# Editing an antibody Fv against an XRE family transcriptional regulator

The binder covers a surface of helices and connecting loops on an XRE family transcriptional regulator from Bacillota. The sequence shown may be one domain of the protein.

Target sequence: MTKETIAEKLLKLRSKKPRYEVAKEVGISLSALQMYENGQRIPRDDIKVRIANYYKVSVEAIFFDTKPHESCGSNEERRKTS

Starting Fv: VH: QVQLQESGPGLVAPSQSLSITCTVSGFSSDDQDVNWVRQPPGKGLEWLGMIYSDGDTGYNSALKSRLSISKDNSKSQVFLKMNSLHTDDTARYYCARGEIDALEYWGQGTTLTVSS VL: DIVLTQSPASLSASVGETVTITCRASGNVRNEFAWYQQKQGKSPQLLVYYISYLLDGVPSRFSGSGSGTQYSLKINSLQPDDFGSYYCQHSLRTPYTFGGGTKLEIK

Folding the sequences together gives this model.
């Protein structure tokens, strides 16, 4: 997963919420959140979990490349092979 | 009461260096971002750079080779340094606080004239 | 770097008129977008942040709007106190940039 792809996902999830409010709720500095959303820094794993929990999505949805999940077809293919 | 006050040399010769100090008061801590903005006479606003609460910096791309922003939290001061001054650097220099991703609090500014 | 192109550069209007100032960004600046007012000889003052949030004490005749790359400041029923210069600004990521400004003058 590239820093740029993560940054786009984070910006989309924050949508219209003020950055400073999200930073406060996640328990990180405004500058840290800005760096993540600008593609300048990737969060540490503990911060990844807090961000994912705040937005109520999986860590994988934001921070991990799920390739080739579309070319592999579906979650059912993943479930069957695992 | 949040207040910012700039102090600087007023008049400087070309090729010399500038140092301007922003003294900050009325914040609950020094963990907020501070920005520098300048305005040449009769012209618009130009963002110069900022220092984040954690000490990281960001700079205007055209000026970054000449700029340095630092801070001393024990004195509640932020410093703007600029090298290799030209007459085009003549402007009013402001410091401003970016607490809400916008500059809510501004100093009154200090004028720098670069002239021989 | 994201460039903000502000228009018009100057505007003459009468008290009681409604004016709109626009700002176009060279890239998507999302929600981190603000408007400032500057009166002659004074420091800039924040009016609007996060596109449309009015700073406390700003009259409701001011309104901000926009998304993506197109943003506007609308001033309804101009008052004498509204004349001066206006600047847009983004703070999505460094470097931040200002628009070139709009000088609003009394006709």
């Amino acid at each position: 997963m590239t820093k740029e792809t993560i940054a786009e996902k984070l910006l989309k999830l924050r949508s219209k919420k003020p950055r400073y409010e999200v930073a406060k709720e996640v328990g990180i500095s405004l500058s840290a959140l800005q760096m993540y959303e600008n593609g300048q820094r990737i969060p540490r794993d503990d911060i990844k979990v807090r961000i994912a929990n705040y937005y109520k999505v999986s860590v994988e949805a934001i921070f991990f490349d799920t390739k080739p999940h579309e070319s592999c077809g579906s979650n059912e293919e993943r479930r069957k092979t695992s | 009461q949040v207040q910012l006050q700039e102090s600087g040399p007023g008049l400087v010769a070309p090729s010399q260096s500038l140092s301007i100090t922003c003294t900050v008061s009325g914040f609950s801590s020094d963990d907020q971002d501070v920005n520098w903005v300048r305005q040449p006479p009769g012209k618009g606003l130009e963002w110069l750079g900022m220092i984040y609460s954690d000490g990281d910096t960001g700079y205007n791309s055209a000026l970054k080779s000449r700029l340095s922003i630092s801070k001393d939290n024990s004195k509640s001061q932020v410093f703007l340094k600029m090298n290799s001054l030209h007459t085009d650097d003549t402007a009013r220099y402001y410091c401003a606080r970016g607490e809400i991703d916008a500059l809510e609090y501004w100093g009154q500014g200090t004028t720098l004239t670069v002239s021989s | 770097d994201i460039v903000l192109t502000q228009s018009p550069a100057s505007l003459s209007a009468s008290v009681g008129e409604t004016v709109t100032i626009t700002c176009r960004a060279s890239g998507n600046v999302r929600n981190e977008f603000a408007w400032y007012q500057q009166k002659q000889g004074k420091s800039p003052q924040l009016l609007v942040y996060y596109i449309s949030y009015l700073l406390d004490g700003v009259p409701s005749r001011f309104s901000g709007s926009g998304s993506g790359t197109q943003y506007s400041l609308k001033i309804n029923s101009l008052q004498p106190d509204d004349f001066g210069s206006y600047y847009c600004q983004h703070s999505l990521r460094t470097p931040y940039t200002f628009g070139g400004g709009t000088k609003l003058e009394i006709k």

Numbering runs sequentially along each chain rather than following an antibody scheme. All structures and outcomes here are model predictions, and experiments might show otherwise. Each mutant is made from, and compared with, the best design so far, called the reference.

## Heavy-chain isoleucine 100 to leucine; light-chain arginine 30 to lysine and asparagine 31 to arginine

The predicted effect of these edits on binding is detrimental. In the reference, heavy-chain Ile100 rests against target Tyr20. In CDR-L1, Arg30 lies against target Leu11, while Asn31 touches target Lys16 and hydrogen-bonds to the Ser15 backbone. The mutant cannot be placed reliably. An arginine beside target Lys16 may be repelled, but no edit is isolated.

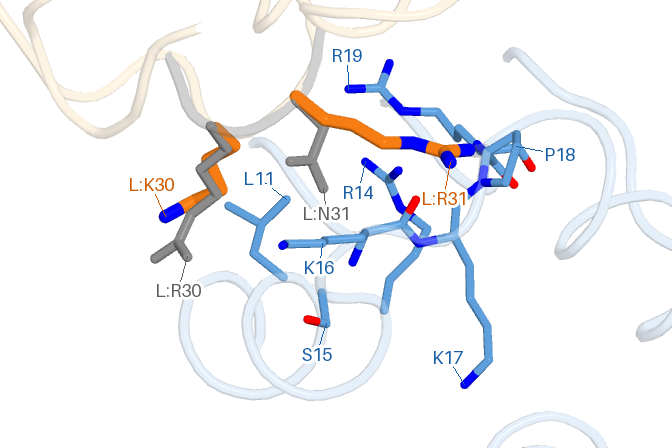
Light-chain arginine 30 to lysine and asparagine 31 to arginine, overlaid on the reference pose near target Leu11, Ser15 and Lys16, with old side chains gray, new ones orange and target residues blue. Here and below, any dashes link polar atoms that lie close in one sampled model; a bond that most other predictions lack is treated as absent in the text.

## Heavy-chain aspartate 30 to threonine; light-chain threonine 94 to leucine

With these edits in place, the binder appears to match the reference in predicted binding. Heavy-chain position 30 makes no lasting contact with either side chain. Light-chain Thr94 only grazes target Asn38 and Gln40, whereas leucine settles against Asn38 and forms a backbone hydrogen bond to it. Heavy-chain Asp33 also gains a bond to target Ser31. The added contacts bring no net benefit, and the reference stays.

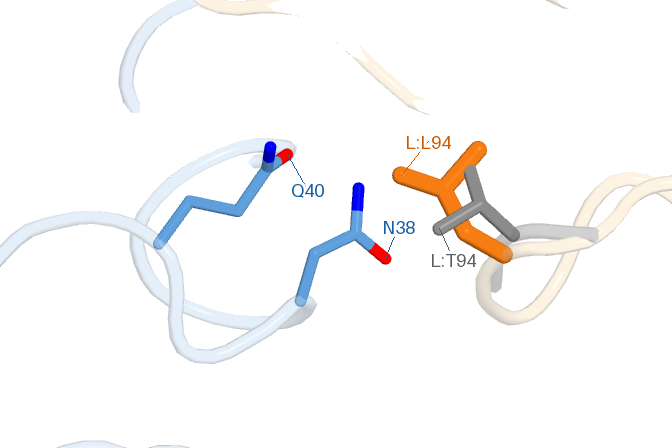
Light-chain threonine 94 to leucine beside target Asn38 and Gln40, with the old binder overlaid on the new pose.

## Heavy-chain glutamate 99 to phenylalanine

Following this edit, the modelled complex shows severely impaired binding. Glu99, in CDR-H3, merely brushes target Tyr20 and Leu30, yet the mutant has no dependable pose. Direct contacts do not explain this. Glutamate may support the loop's shape or complement the target's positive charge.

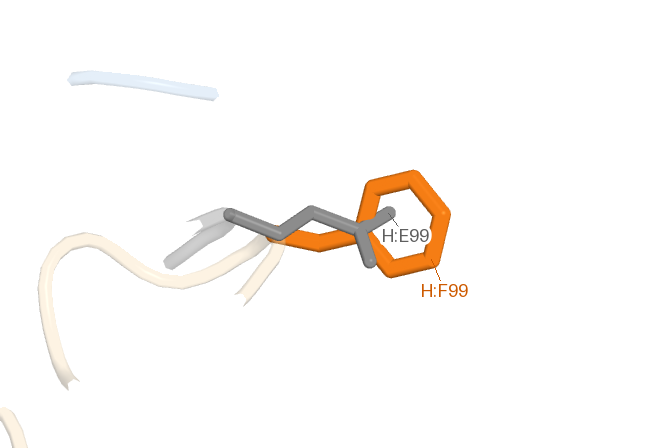
Heavy-chain glutamate 99 to phenylalanine, overlaid on the reference pose, with no target residue close enough to draw.

## Light-chain arginine 30 to glutamine

With glutamine in place, the model suggests that the binder plausibly binds better. Where arginine leans on target Leu11, glutamine fits against Ser15 and hydrogen-bonds to its backbone. Further bonds appear from heavy-chain Asp33 to target Ser31, and from light-chain Glu32 and Arg93 to the backbones of target Arg19 and Glu37, respectively. A neutral amide probably suits this basic stretch because it bonds without adding positive charge. This mutant becomes the reference.

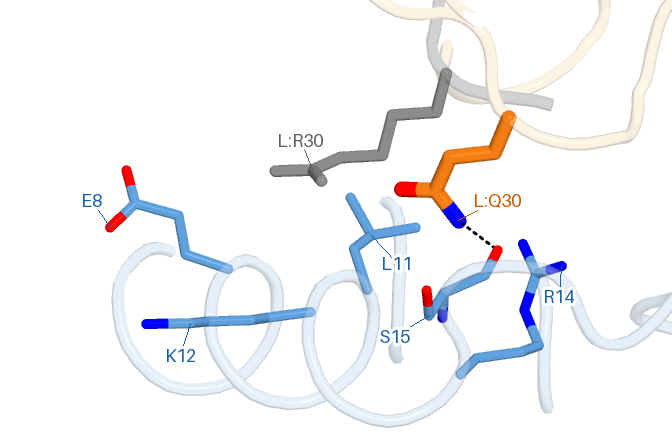
Light-chain arginine 30 to glutamine near target Leu11, Arg14 and Ser15.

## Heavy-chain serine 53 to asparagine; light-chain serine 91 to aspartate

It seems from the prediction that this mutant binds less strongly than the reference. Heavy-chain position 53 loses its faint contact with target Ser31. Light-chain Asp91 keeps serine's backbone bond to target Arg19 and adds a salt bridge with it. Light-chain Tyr50 and Tyr96 also gain hydrogen bonds, but Gln30 and Asn31 lose theirs to target Ser15, and Asn31 leaves target Lys16. The loosening of CDR-L1 may outweigh the new bridge.

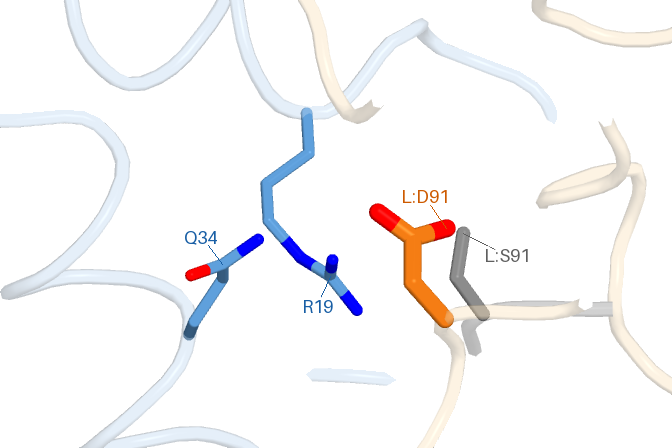
Light-chain serine 91 to aspartate near target Arg19 and Gln34.

## Light-chain glutamine 30 to aspartate

This edit makes predicted binding weaker. Aspartate loses the bond to the target Ser15 backbone and hardly reaches that residue. It is shorter than glutamine and cannot donate a hydrogen bond, so reach and bonding ability seem to matter more here than opposite charge.

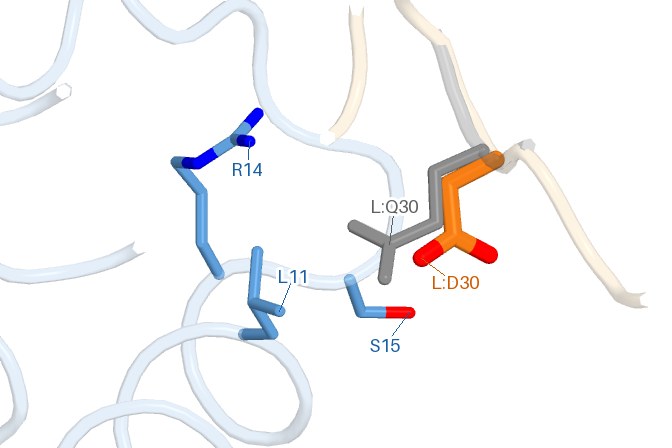
Light-chain glutamine 30 to aspartate near target Leu11, Arg14 and Ser15.

## Heavy-chain tyrosine 52 to phenylalanine and aspartate 101 to proline

The computed effect of this pair on binding is strongly detrimental. Tyr52, in CDR-H2, covers target Ser31, Gln34 and Met35 and hydrogen-bonds to Asn38 and Gln40. Asp101, in CDR-H3, sits against target Arg19 and Leu30, forming a salt bridge with Arg19 and a hydrogen bond with Gln34. The edits remove both the hydroxyl and the carboxylate, and the mutant's placement becomes uncertain. Either loss could be responsible.

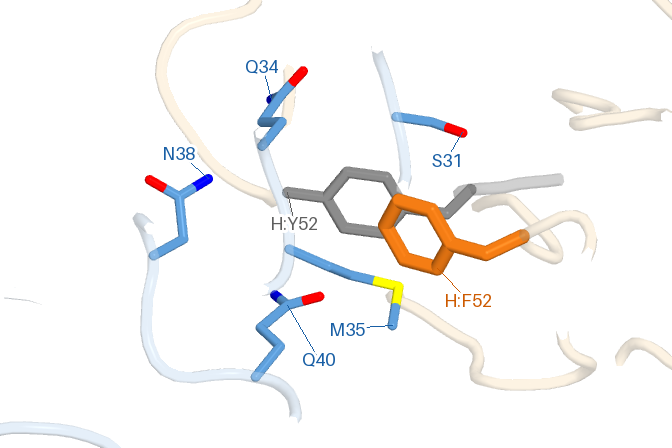
Heavy-chain tyrosine 52 to phenylalanine among target Gln34, Met35, Asn38 and Gln40.

## Heavy-chain aspartate 33 to glutamate; light-chain tyrosine 50 to arginine and arginine 93 to leucine

With these edits in place, the binder is predicted to outbind the reference. Heavy-chain Glu33 gives up aspartate's bond to target Ser31, while heavy-chain Ser53 gains one through its backbone. Light-chain Arg50 keeps tyrosine's contact with target Pro18 and Tyr20 and shifts its hydrogen bond from the Tyr20 backbone to that of Lys16, but approaches the like charge of Arg14. Light-chain Leu93 retains contact with target Leu11 and trades a bond to the Glu37 backbone for contact with Asn38. Light-chain Asn31 and Glu32 lose bonds to the target backbone.

Nonpolar leucine may suit target Leu11, but these mixed changes do not reveal the source of the gain. All three edits are carried forward.

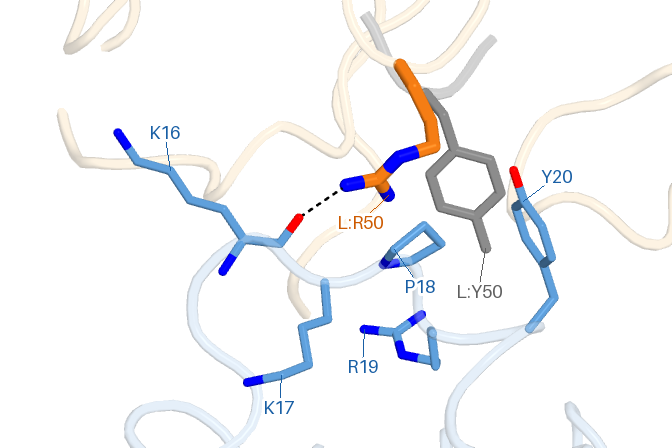
Light-chain tyrosine 50 to arginine beside target Lys16, Pro18 and Tyr20.

## Heavy-chain tyrosine 52 to histidine and glycine 58 to threonine; light-chain leucine 93 to serine

Following these edits, the complex shows greatly impaired binding in the model, with no trustworthy pose. Histidine offers a smaller ring to the target patch of Ser31, Gln34, Met35 and Gln40. Serine removes the greasy side chain lying against target Leu11 and Asn38. Heavy-chain Gly58 has no stable contact, though replacing it could strain its loop.

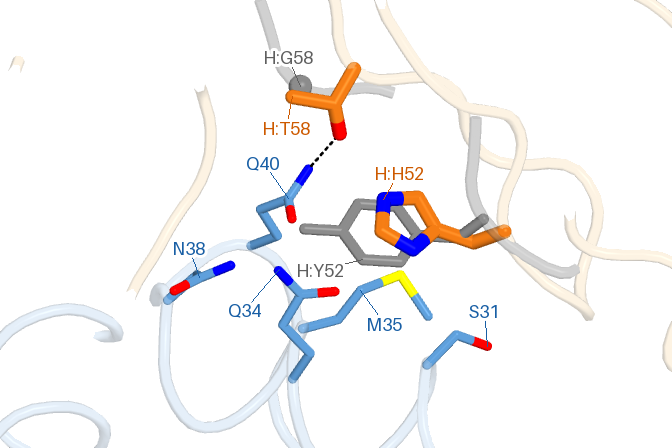
Heavy-chain tyrosine 52 to histidine and glycine 58 to threonine, with target Gln34, Met35 and Gln40.

## Heavy-chain aspartate 101 to histidine; light-chain leucine 92 to isoleucine

With this pair in place, the binder plausibly binds far worse, according to the model, which cannot settle on a pose. Histidine lacks the negative charge that pairs with target Arg19. Light-chain Leu92 touches target Leu11 and bonds to Arg19 through its backbone, an arrangement that isoleucine's branching nearer the backbone could disturb. Both edits thus affect partners of one arginine.

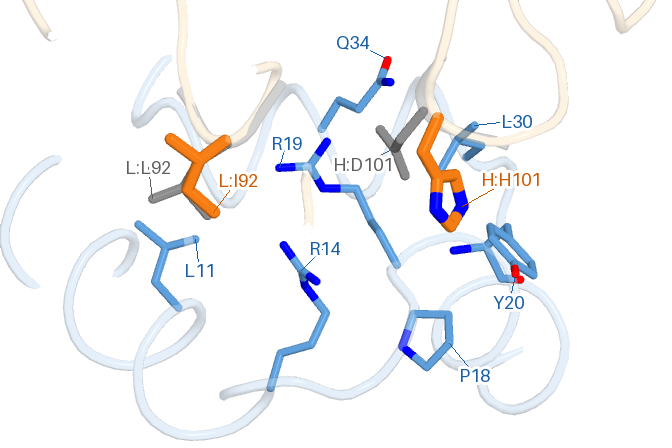
Heavy-chain aspartate 101 to histidine and light-chain leucine 92 to isoleucine, overlaid on the reference pose near target Leu11, Arg19 and Leu30.

## Heavy-chain aspartate 101 to proline; light-chain arginine 50 to phenylalanine

This mutant seems, by prediction, to bind much less strongly than the reference, and its position is unresolved. Phenylalanine could still cover target Pro18 and Tyr20, but its ring cannot replace the bond to the Lys16 backbone. Proline again removes the bridge to target Arg19. The recurring drop points toward heavy-chain Asp101, although it is never edited alone.

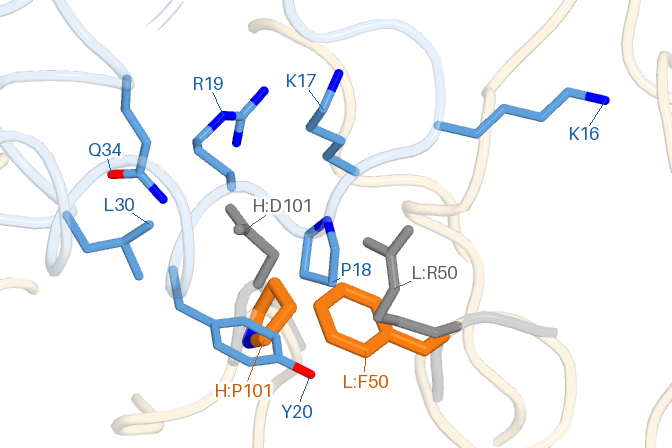
Heavy-chain aspartate 101 to proline and light-chain arginine 50 to phenylalanine, overlaid on the reference pose near target Pro18, Arg19 and Tyr20.

## Light-chain glutamine 30 to arginine

This reversion makes computed binding far weaker. Glutamine now bonds to the backbones of target Leu11 and Ser15, whereas the arginine mutant yields no convincing complex. The starting design does hold a pose with arginine here, so context matters. Perhaps the added charge is harder to tolerate with light-chain Arg50 already near target Arg14.

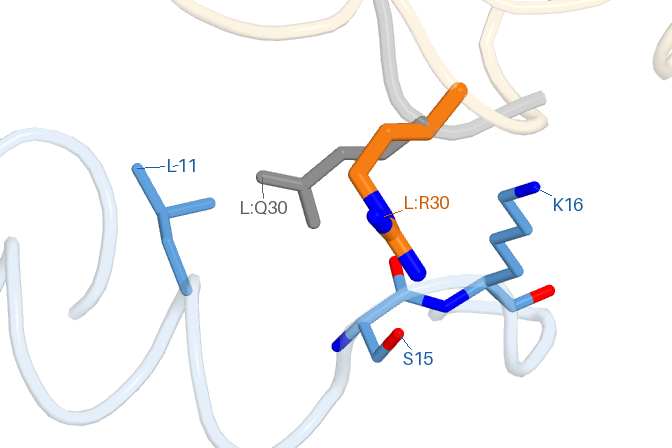
Light-chain glutamine 30 to arginine, overlaid on the reference pose near target Leu11, Ser15 and Lys16.

## Heavy-chain tyrosine 52 to phenylalanine and serine 53 to threonine

The effect of these edits on modelled binding is sharply detrimental, leaving the pose in doubt. Phenylalanine keeps the ring that lies over target Gln34 and Met35 but drops its hydroxyl. Threonine adds a methyl group where heavy-chain Ser53 bonds through its backbone to target Ser31. Lost polarity or crowding could each contribute.

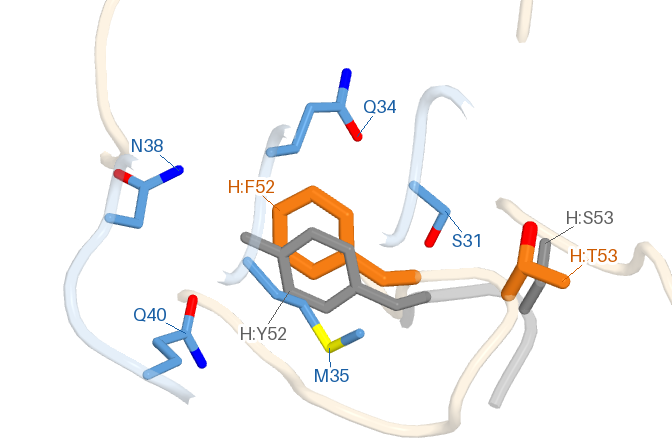
Heavy-chain tyrosine 52 to phenylalanine and serine 53 to threonine, overlaid on the reference pose near target Ser31, Gln34 and Met35.

## Heavy-chain serine 53 to threonine; light-chain glutamate 32 to glutamine

With these edits in place, the binder appears to fall far short of the reference in predicted binding and finds no reliable placement. Glutamine preserves the size of light-chain Glu32 but cannot form its salt bridge with target Arg14. Threonine beside target Ser31 is shared with the previous mutant, so the lost charge cannot take sole blame.

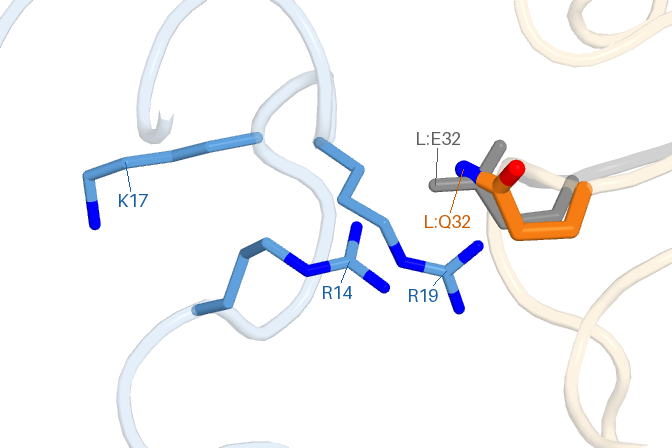
Light-chain glutamate 32 to glutamine, overlaid on the reference pose near target Arg14, Lys17 and Arg19.

## Heavy-chain tyrosine 52 to leucine and glutamate 99 to tyrosine

Following these edits, the computed complex shows badly impaired binding and an uncertain geometry. Leucine removes the flat ring against target Gln34 and Met35. Tyrosine puts an aromatic group where glutamate skims target Tyr20 and Leu30. Since phenylalanine there is very damaging by itself, this mutant says little about position 52 alone.

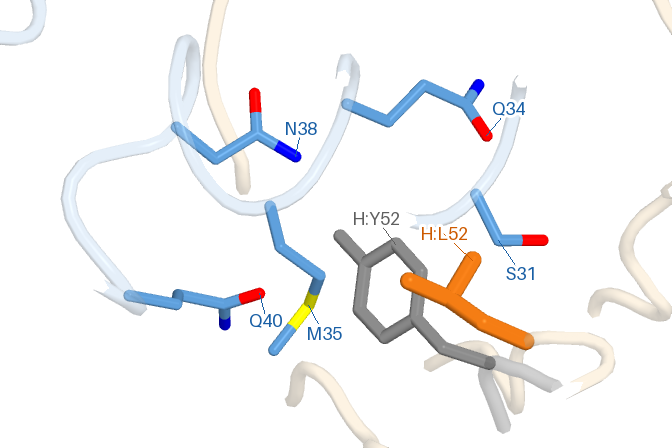
Heavy-chain tyrosine 52 to leucine near target Ser31, Gln34 and Met35.

## Light-chain asparagine 31 to glutamine and arginine 50 to tyrosine

With this pair in place, the model indicates that the binder plausibly binds better. The longer Gln31 keeps contact with target Lys16 and extends to Pro18. The restored Tyr50 still covers target Pro18 and Tyr20, bonds to the Tyr20 backbone instead of that of Lys16, and removes the positive charge near Arg14.

Light-chain Glu32 again touches target Arg19 and bonds to its backbone, and light-chain Tyr53 gains a bond to target Glu21, although light-chain Gln30 no longer rests against target Ser15. Relieved repulsion and broader contact may both help. Both edits are kept.

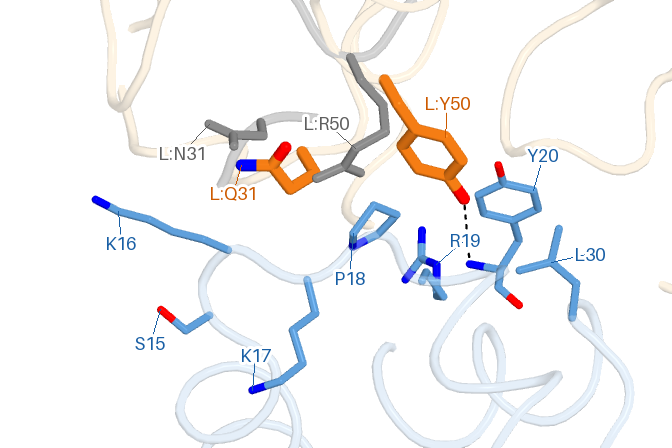
Light-chain arginine 50 to tyrosine and asparagine 31 to glutamine beside target Lys16, Pro18 and Tyr20.

## The resulting design and the target's preferences

This last mutant is the best overall, with a confidently modelled interface and far better predicted binding than the start. It carries heavy-chain Glu33 and light-chain Gln30, Gln31 and Leu93.

Final Fv: VH: QVQLQESGPGLVAPSQSLSITCTVSGFSSDDQEVNWVRQPPGKGLEWLGMIYSDGDTGYNSALKSRLSISKDNSKSQVFLKMNSLHTDDTARYYCARGEIDALEYWGQGTTLTVSS VL: DIVLTQSPASLSASVGETVTITCRASGNVQQEFAWYQQKQGKSPQLLVYYISYLLDGVPSRFSGSGSGTQYSLKINSLQPDDFGSYYCQHSLLTPYTFGGGTKLEIK

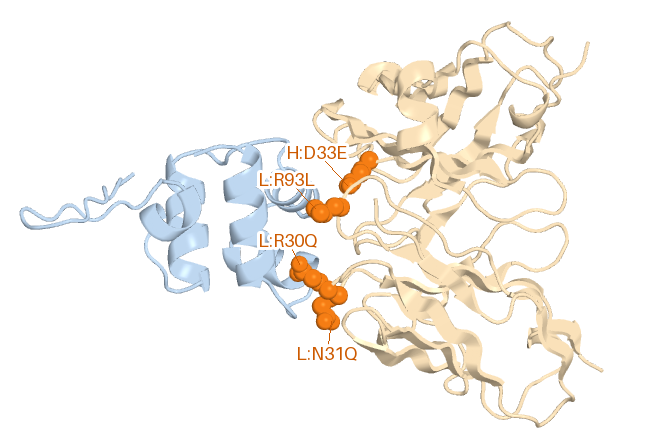
The final complex, with the target pale blue, the binder pale orange and side chains that differ from the start as orange spheres.

The predictions favor carboxylates facing the target's arginines: heavy-chain Asp101 at Arg19, light-chain Glu32 at Arg14, and heavy-chain Asp54 and Asp56, never edited, at Arg41. Along the target stretch from Leu11 to Pro18 they favor neutral amides with enough reach, most clearly light-chain Gln30.

The preferred designs also place heavy-chain Tyr52 over target Gln34, Met35 and Gln40, a small heavy-chain Ser53 beside target Ser31, light-chain Tyr50 over target Pro18 and Tyr20, and light-chain Leu92 and Leu93 against target Leu11. These preferences rest on contacts and combined edits, so they are less certain individually.

The predictions argue against arginine or aspartate at light-chain position 30, aromatic replacements for heavy-chain Glu99, and adding a salt bridge at the expense of hydrogen bonds to the target backbone.